A binder for this STAS/SEC14 domain-containing protein faces a mixed chemical problem. The site offers the edge of a beta strand, with backbone groups available for hydrogen bonding, between helices where greasy side chains lie close to charged and polar ones. Whatever covers this surface has to compensate for the water it displaces.

The target's sequence is MGLSGDLIVARVRGSLTEEEVAIAQQQVLLLLDQTQGSQVLYDVLEMEPPSINLTLAQREHSDQLYRKGVRIAILVPDTRTAFLARLAFGQGDYRVIYNDLAEAIAWLTHGEAK

The starting design, an 83-residue minibinder, is MELLFFAAVSGGRLIFSLRSGGEPAIIVLDGDEIRARFASAAARRRHRRFLRFLLRFRRRTRRRRLSPRELLVEFYAEYRRSR

The two are predicted to dock like this:
Amino acid sequence: MGLSGDLIVARVRGSLTEEEVAIAQQQVLLLLDQTQGSQVLYDVLEMEPPSINLTLAQREHSDQLYRKGVRIAILVPDTRTAFLARLAFGQGDYRVIYNDLAEAIAWLTHGEAK
Amino acid sequence: MELLFFAAVSGGRLIFSLRSGGEPAIIVLDGDEIRARFASAAARRRHRRFLRFLLRFRRRTRRRRLSPRELLVEFYAEYRRSR
């Protein structure tokens, strides 16, 4: 049986500043509180690659999500962004998926791709 | 820069929290009811296209009896392609 629950989608387009990263983190947490959510989809297909510092700053937030039992999917456009995503999300219940929304939803819903 | 957050809430609501050009907006779909709150007239103008797209999408999907999650996924898939 896969996970079920409310779904949050966070889409980022363009380049991120430190302030914008903090805003995005706050919004995800607020929505998780309102939705009883256990699933977050990060769509970064049109995001400019963040700096290493911003990538590492996301790591602490990702760890907080895992402690809340959140499953995460990250939609990426290329291998560079995939590498940064793995750095940002570390070790937890997440999967990096190359521009395949159906696969991302399947992973979030069932916990196993295919 | 654009930050868009979409949530499907148990109990049948969809929440759209939008921030484009620093102008926030919140739109809630609750059953057949749509409520939108804009921080300013500028925010209303900036998000007018999104609202129009959402209304058209809602009109097309009303009869399909989609769950909030299914509706969100379909909306998002369609929205991605429209840009």

All structures here are generated by a model, and the effects on binding are predicted from those interfaces, not measured. At the start, the binder's first strand pairs with the target's edge, its second strand lies by target Ile23 and Gln27, and its second helix reaches target Leu7, Asp43 and Ile105. Each candidate is made from the best design so far, the parent sequence, and compared with it.

Is M1Q/A8I/S10T positive, negative or neutral for affinity? Strongly negative, by prediction. In the parent sequence, binder Met1 rests against target Glu20, while first-strand Ala8 and Ser10 hydrogen-bond to target Leu7 and Asp6. The candidate cannot be placed reliably on the target. Branched side chains may crowd the strand's end, but no single substitution can be blamed.

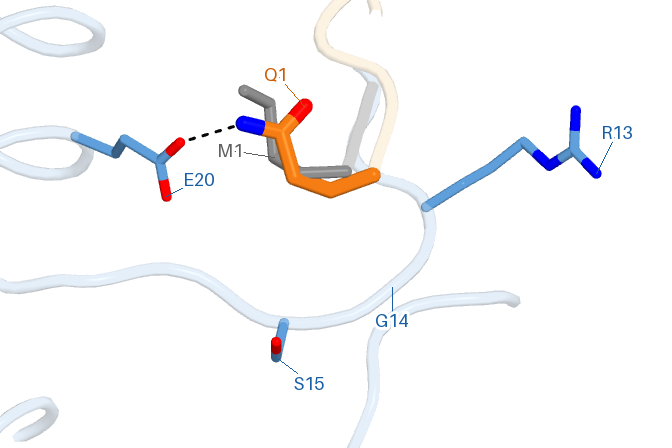
M1Q near target Arg13, Ser15 and Glu20, with the old side chain gray, the new one orange and target residues blue. In every panel, a dashed line is a polar contact in that particular model; the text counts only contacts that most of the models share.

Does E2R/F6L/L72I leave binding unchanged? No, predicted binding falls sharply. Binder Glu2 forms a salt bridge with target Arg13, so arginine there plausibly turns attraction into repulsion. The other substitutions reshape side chains that touch target Val9 and Leu7. No dependable arrangement emerges to show which matters most.

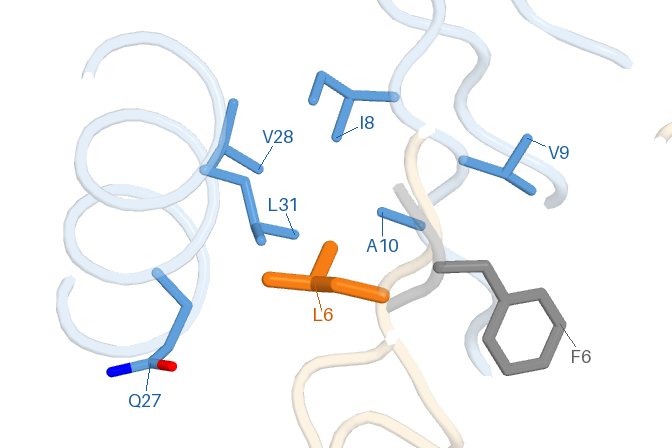
F6L with target Ile8, Val9, Ala10 and Leu31.

Does E2D/R19F/R69F disrupt association with the target? No, association is predicted to improve. On the binder's second helix, Phe69 trades arginine's hydrogen bonds for packing against target Leu3, Leu7, Ile105 and Thr109, a largely nonpolar patch that should suit a ring. Second-strand Phe19 covers target Gln27 as well as Ile23, while binder Asp2 keeps its backbone pairing but loses the salt bridge.

The first strand also appears to slip by one residue: binder Met1 now pairs with target Ser15, binder Leu3 pairs with target Arg13, and binder Leu4 leaves target Arg11. The credit cannot be divided, and all three substitutions are carried forward.

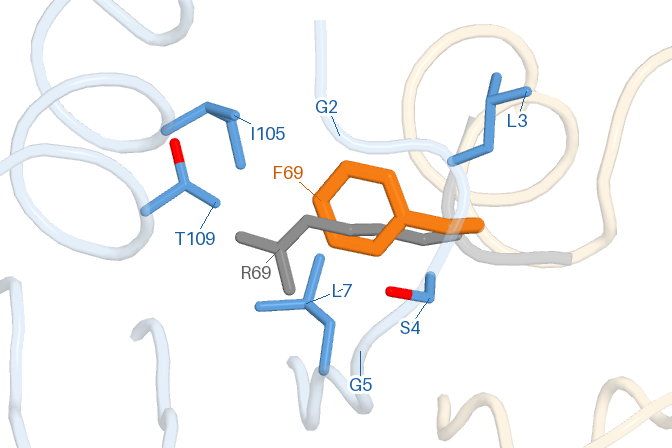
R69F among target Leu3, Leu7, Ile105 and Thr109.

Does R83N make the binder bind better? Yes, modelled binding goes up. The binder's terminal Arg83 has no lasting partner in the parent sequence, whereas Asn83 hydrogen-bonds through its backbone to target Arg11 and Arg13. Removing a positive side chain probably lets the chain's end settle beside these arginines. R83N is kept.

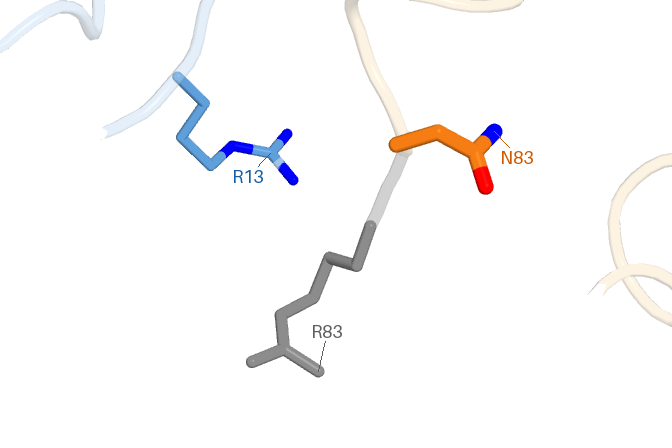
R83N beside target Arg13.

Is binding tighter or looser after S10D? Much looser, in the prediction. Either residue at binder position 10 only grazes target Gln34 and Thr35, so the direct contacts do not explain the drop. Elsewhere, binder Val9 loses its backbone bond to target Leu7, and binder Ser17 its bond to target Gln27, suggesting that the added charge unsettles the sheet.

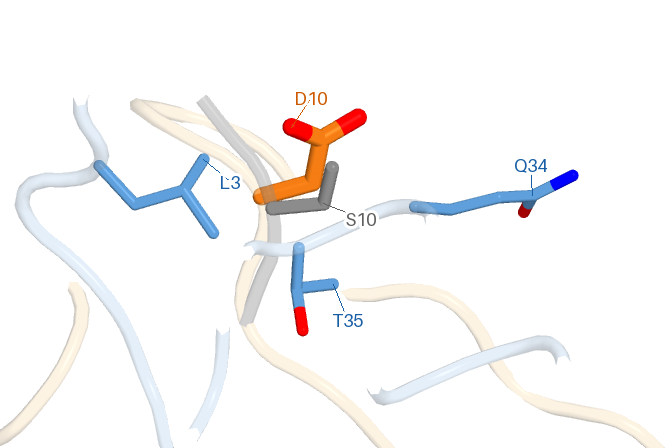
S10D with target Leu3, Gln34 and Thr35.

Would V9I/S17K/P24R compromise the binder's hold? Unlikely; the hold is expected to tighten. Second-strand Lys17 preserves serine's hydrogen bond to target Gln27. Binder Ile9 gives up backbone pairing with target Leu7, and third-strand position 24 has no steady contact before or after. The gain may be indirect, since binder Leu4 now nestles against target Val12 and Leu16, and the backbone of binder Met1 bonds to target Glu20. This candidate becomes the parent sequence.

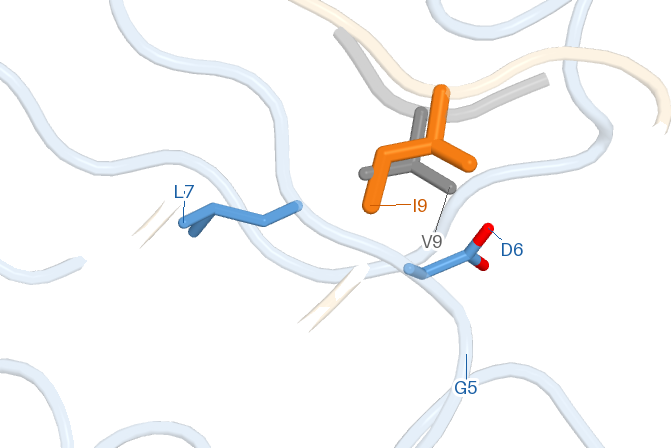
V9I near target Gly5, Asp6 and Leu7.

How would you rate F6M/L72P/Y76F for affinity? Very negative, according to the model. With the strand's shift, binder Phe6 occupies the pocket of target Ala10, Ala24, Gln27, Val28 and Leu31 that binder Phe5 fills in the starting design, and Met6 reaches the same residues. On the second helix, Phe76 loses tyrosine's hydrogen bond to target Asp43 and touches only target Arg11. Binder Pro72 still meets target Leu7, but proline lacks a backbone NH and may distort the helix.

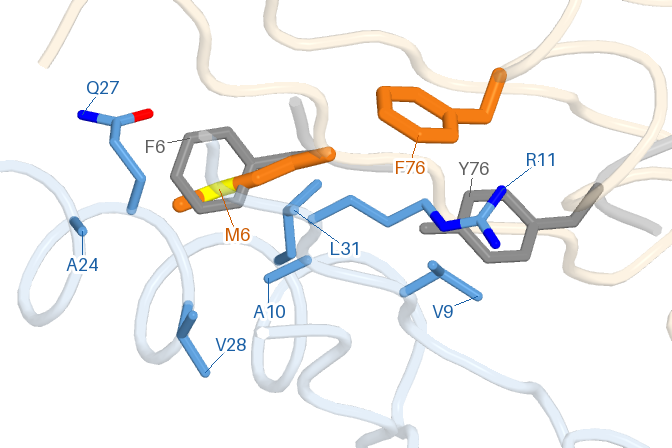
F6M and Y76F with target Val9, Arg11, Ala24, Val28 and Leu31.

Does binding stay the same with A7I/F19D/R80K? No, it is computed to drop steeply. Binder Asp19 abandons the ring's contacts with target Ile23 and Gln27, and the shorter Lys80 loses arginine's hydrogen bond to target Asn99 and its contact with target Leu101. First-strand Ile7 adds packing against target Val9, apparently too little to compensate.

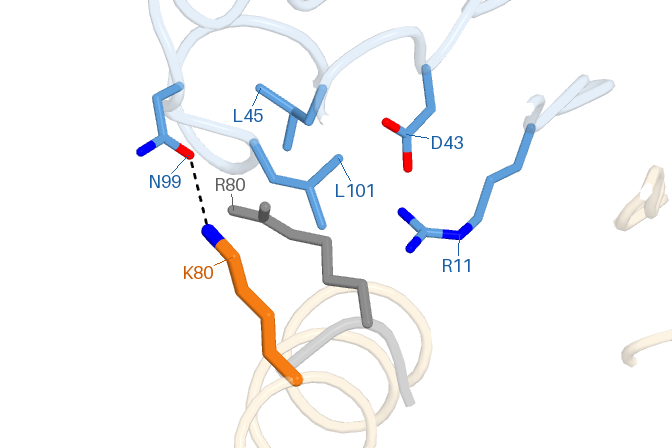
R80K near target Leu45, Asn99 and Leu101.

Does L72A disrupt the association? Yes, the predicted association weakens. Binder Ala72 still touches target Leu7 from the second helix, but a methyl group presumably buries less of it than leucine does. The first strand also readjusts, with binder Met1 losing its hydrogen bonds to target Ser15 and Glu20. Leucine stays.

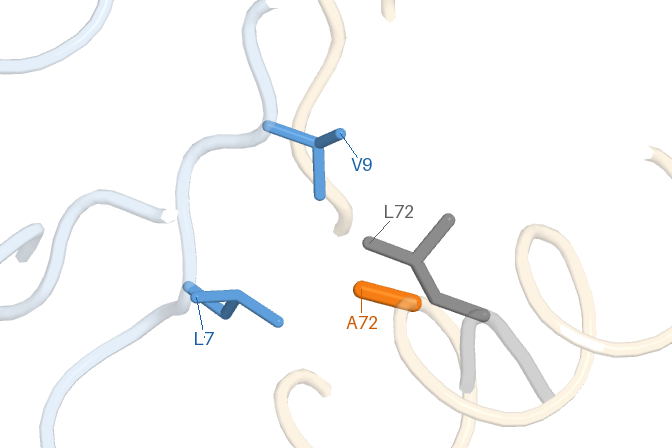
L72A beside target Leu7 and Val9.

Does L3M/L4K/F19W improve binding? No, the candidate is predicted to bind worse. Binder Leu4 sits among target Val12, Leu16 and Ala24, a nonpolar setting ill suited to a charge, and Lys4 leaves it. Binder Met3 loses the backbone pairing with target Arg13, while Trp19 on the second strand keeps target Gln27 but not Ile23. Any of these losses could contribute.

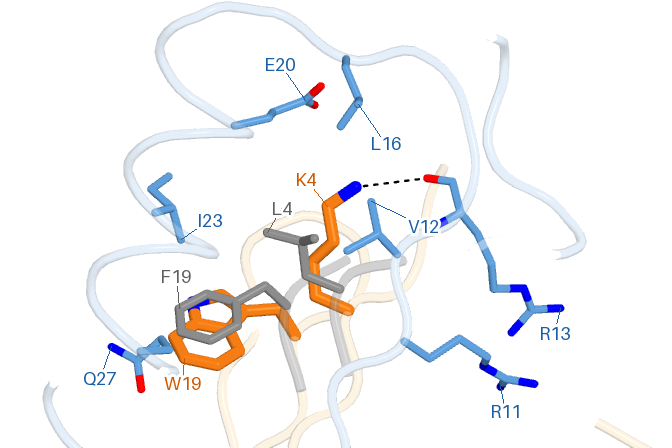
L4K and F19W with target Val12, Leu16, Glu20, Ile23 and Gln27.

Tighter or looser after F6E/S10A/N83D? Far looser, as modelled, with no trustworthy placement of the binder. Glutamate at binder position 6 would put a charge in the mostly hydrophobic pocket by target Val28 and Leu31, where shedding water is costly. That is a plausible cause, although the substitutions at the strand's end and the chain's terminus may add to it.

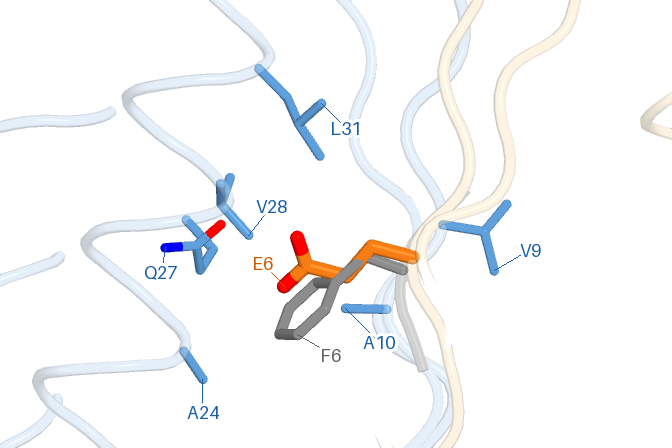
F6E with target Ala10, Ala24, Gln27, Val28 and Leu31.

Is F6Y/A8V/K17Y likely to compromise the hold? Yes, a weaker hold is predicted. The binder docks differently, with its Tyr6 out of the pocket and hydrogen-bonded to target Asp6, perhaps because the pocket accommodates a hydroxyl poorly. Binder Val8 loses alanine's contact with target Leu31, and binder Tyr17 does not replace lysine's bond to target Gln27.

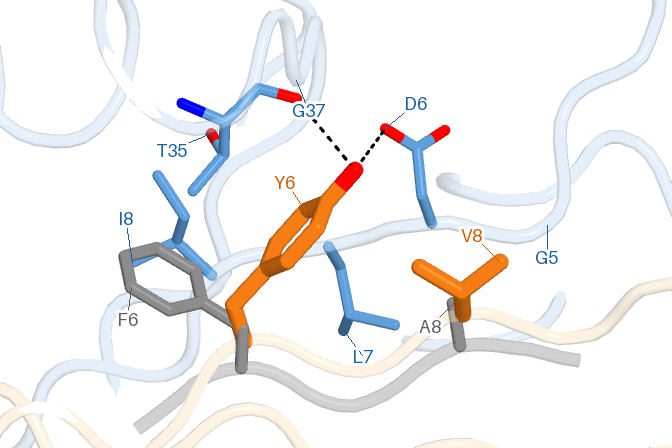
F6Y and A8V near target Asp6, Leu7, Ile8 and Thr35, with the old binder laid onto the new pose.

Would you call F5L/E23G/F69R positive, negative or neutral? The predicted effect on affinity is strongly negative. In the parent sequence, binder Phe5 lies across target Val9 and Arg11 and pairs with the latter's backbone. The candidate adopts another pose, in which its Leu5 has no stable partner. Binder Arg69 hydrogen-bonds to target Thr109 but no longer covers Leu7 and Ile105. Third-strand position 23 stays off the interface, so the lost rings are the likelier cause.

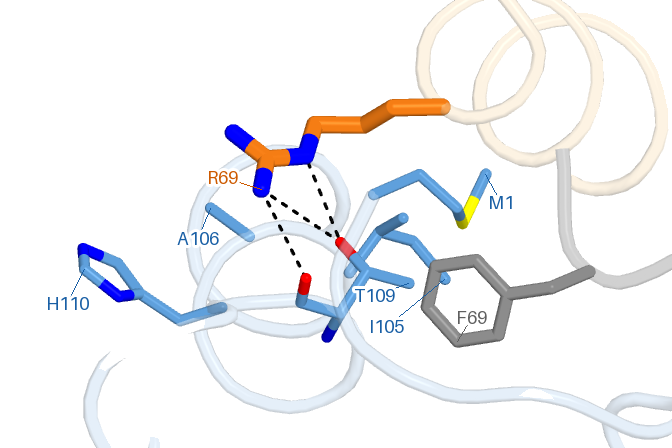
F69R near target Ile105, Ala106 and Thr109, with the old binder superimposed on the new pose.

Does F6W/I15S/N83V leave binding as it is? No, computed binding goes far down. Binder Trp6 stays at the pocket but touches target Ile23 instead of Val28, as though too large to seat fully. Binder Val83 loses the hydrogen bonds to target Arg11 and Arg13. Second-strand position 15 makes no regular target contact, so any effect of serine there may come through the binder's own fold.

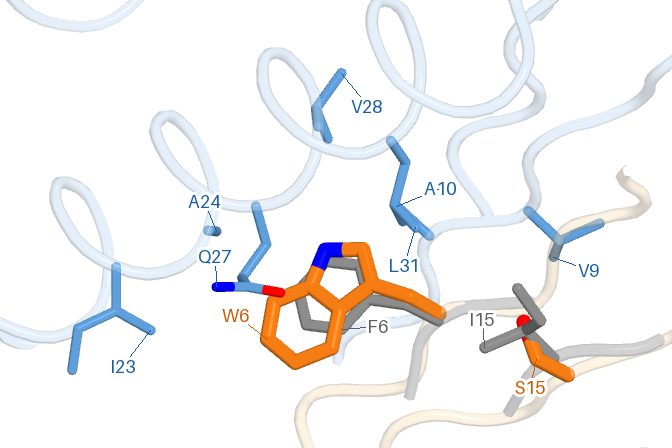
F6W and I15S with target Ala10, Ile23, Gln27, Val28 and Leu31.

Is association disrupted by F6S/A7S/S10T? Yes, severely, in the model. Binder Ser6, small and polar, leaves the pocket to bond with target Asp6. Binder Ser7 pairs with target Leu7 instead of Val9, and binder Thr10 finds no steady partner. The binder shifts along the target's edge, which suggests that its Phe6 helps hold the strands in register.

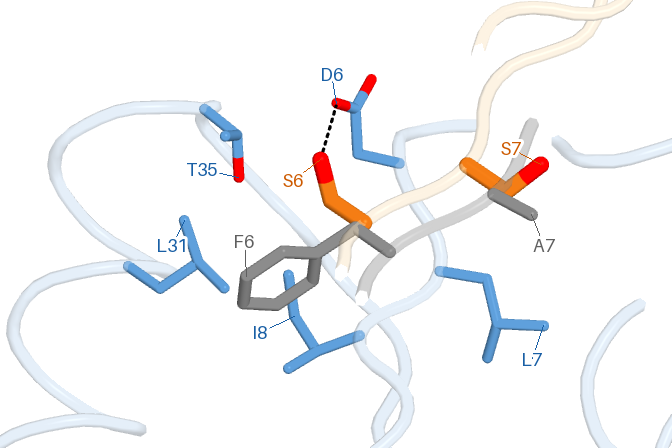
F6S and A7S near target Asp6, Leu7 and Leu31, with the old binder overlaid on the new pose.

Does the binder bind better with F5L/A8D/I9M? No, it is expected to bind much worse. Binder Leu5 moves to the pocket side, against target Ala10, Gln27 and Leu31, and backbone pairing with target Arg11, Arg13 and Ser15 is lost. Binder Asp8 bonds to the backbone of target Leu7 but sits near target Asp6, where like charges probably repel. Binder position 9 remains peripheral.

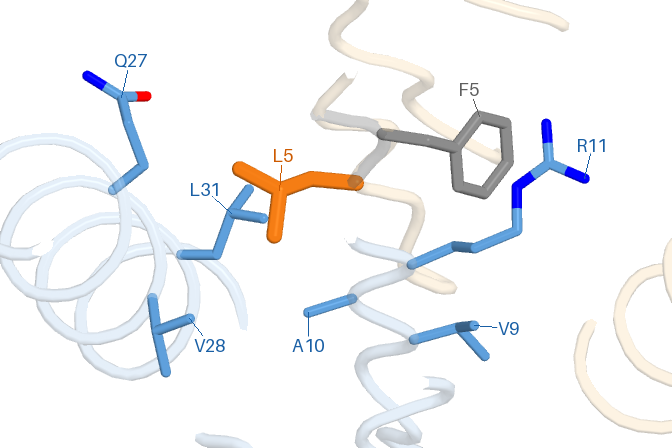
F5L with target Val9, Ala10, Arg11, Gln27 and Leu31.

Does F5L/S10G/F69R tighten or loosen binding? It loosens predicted binding greatly. Binder Leu5 again turns toward target Ala10 and Gln27, and the strand slides back to its starting alignment, with binder Leu4 pairing with target Arg11. Binder Arg69 exchanges the ring's broad packing for a hydrogen bond to target Gln39, and binder Gly10 has no lasting contact. Both rings again look useful, though neither is tested alone.

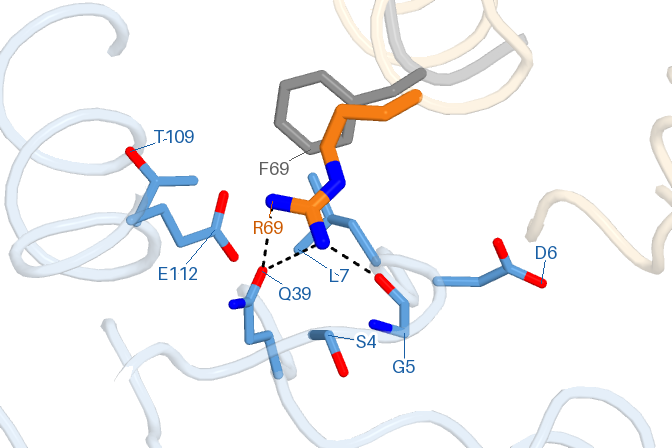
F69R near target Gly5, Leu7, Gln39 and Thr109.

Would Y76F compromise the binder's hold? Yes, the model predicts a weaker one. The binder's ring still lies against target Val9, Arg11, Asp43 and Leu101, and even reaches Leu41, but it cannot hydrogen-bond to Asp43. Since only a hydroxyl is removed, this is good evidence that the bond contributes. Tyrosine stays.

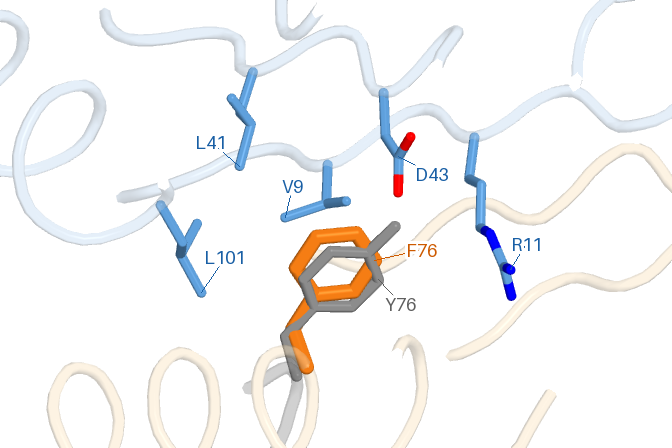
Y76F among target Val9, Arg11, Leu41, Asp43 and Leu101.

Is A7M/K17L/N83W a gain, a loss or neither for affinity? A large loss, by prediction. Binder Met7 adds packing against target Val9, and binder Leu17 replaces a hydrogen bond with packing against target Gln27 and Leu31. However, binder Trp83 loses the bonds to target Arg11 and Arg13, and binder Met1 those to target Ser15 and Glu20. Extra greasy contact seems not to repay these polar losses.

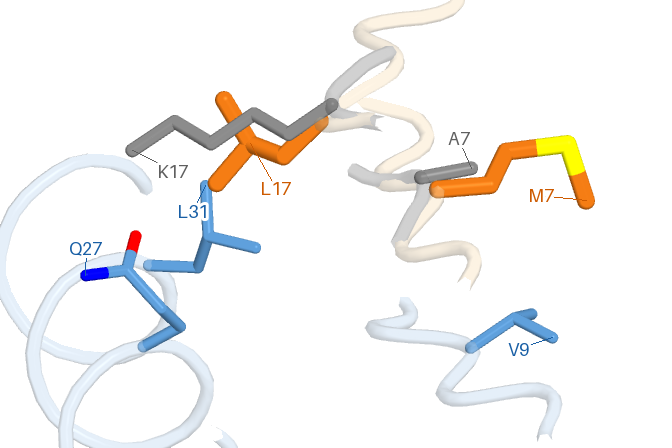
A7M and K17L with target Val9, Gln27 and Leu31.

The best design overall carries E2D/V9I/S17K/F19's precursor change R19F/P24R/R69F/R83N, gathered from the three retained candidates. It is predicted to bind far better than the start, and its interface is modelled with confidence.

Its sequence is MDLLFFAAISGGRLIFKLFSGGERAIIVLDGDEIRARFASAAARRRHRRFLRFLLRFRRRTRRRRLSPFELLVEFYAEYRRSN

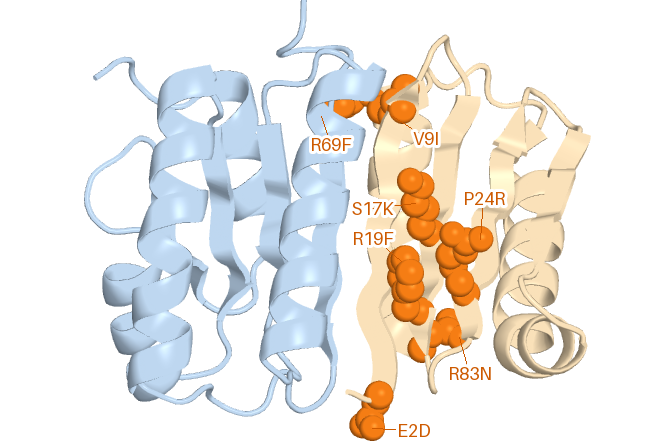
The whole final complex, with the target pale blue, the binder pale orange and side chains that differ from the start as orange spheres.

The predictions favor a binder whose first strand pairs, through positions 1, 2, 3, 5 and 7, with the target backbone from Ser15 to Val9. On one face, binder Leu4 meets target Val12 and Leu16, Phe6 fills the pocket by target Val28, and small Ala8 touches target Leu31. On the other, binder Phe5 covers target Val9 and Arg11. The second strand adds a hydrogen-bonding side chain at 17 for target Gln27 and a phenyl ring at 19 for target Ile23, and the second helix sets Phe69 against target Leu7 and Ile105. These preferences are inferred from grouped substitutions.

Single substitutions give firmer support to a full-sized leucine at binder position 72, a tyrosine at 76 whose hydroxyl reaches target Asp43, asparagine over arginine at 83, and serine over aspartate at 10. The predictions argue against charges at binder positions 4, 6, 8, 19 and 69, against reshaping the ring at 6, and against hydrophobic replacements at 83 that cost the hydrogen bonds to the target's arginines.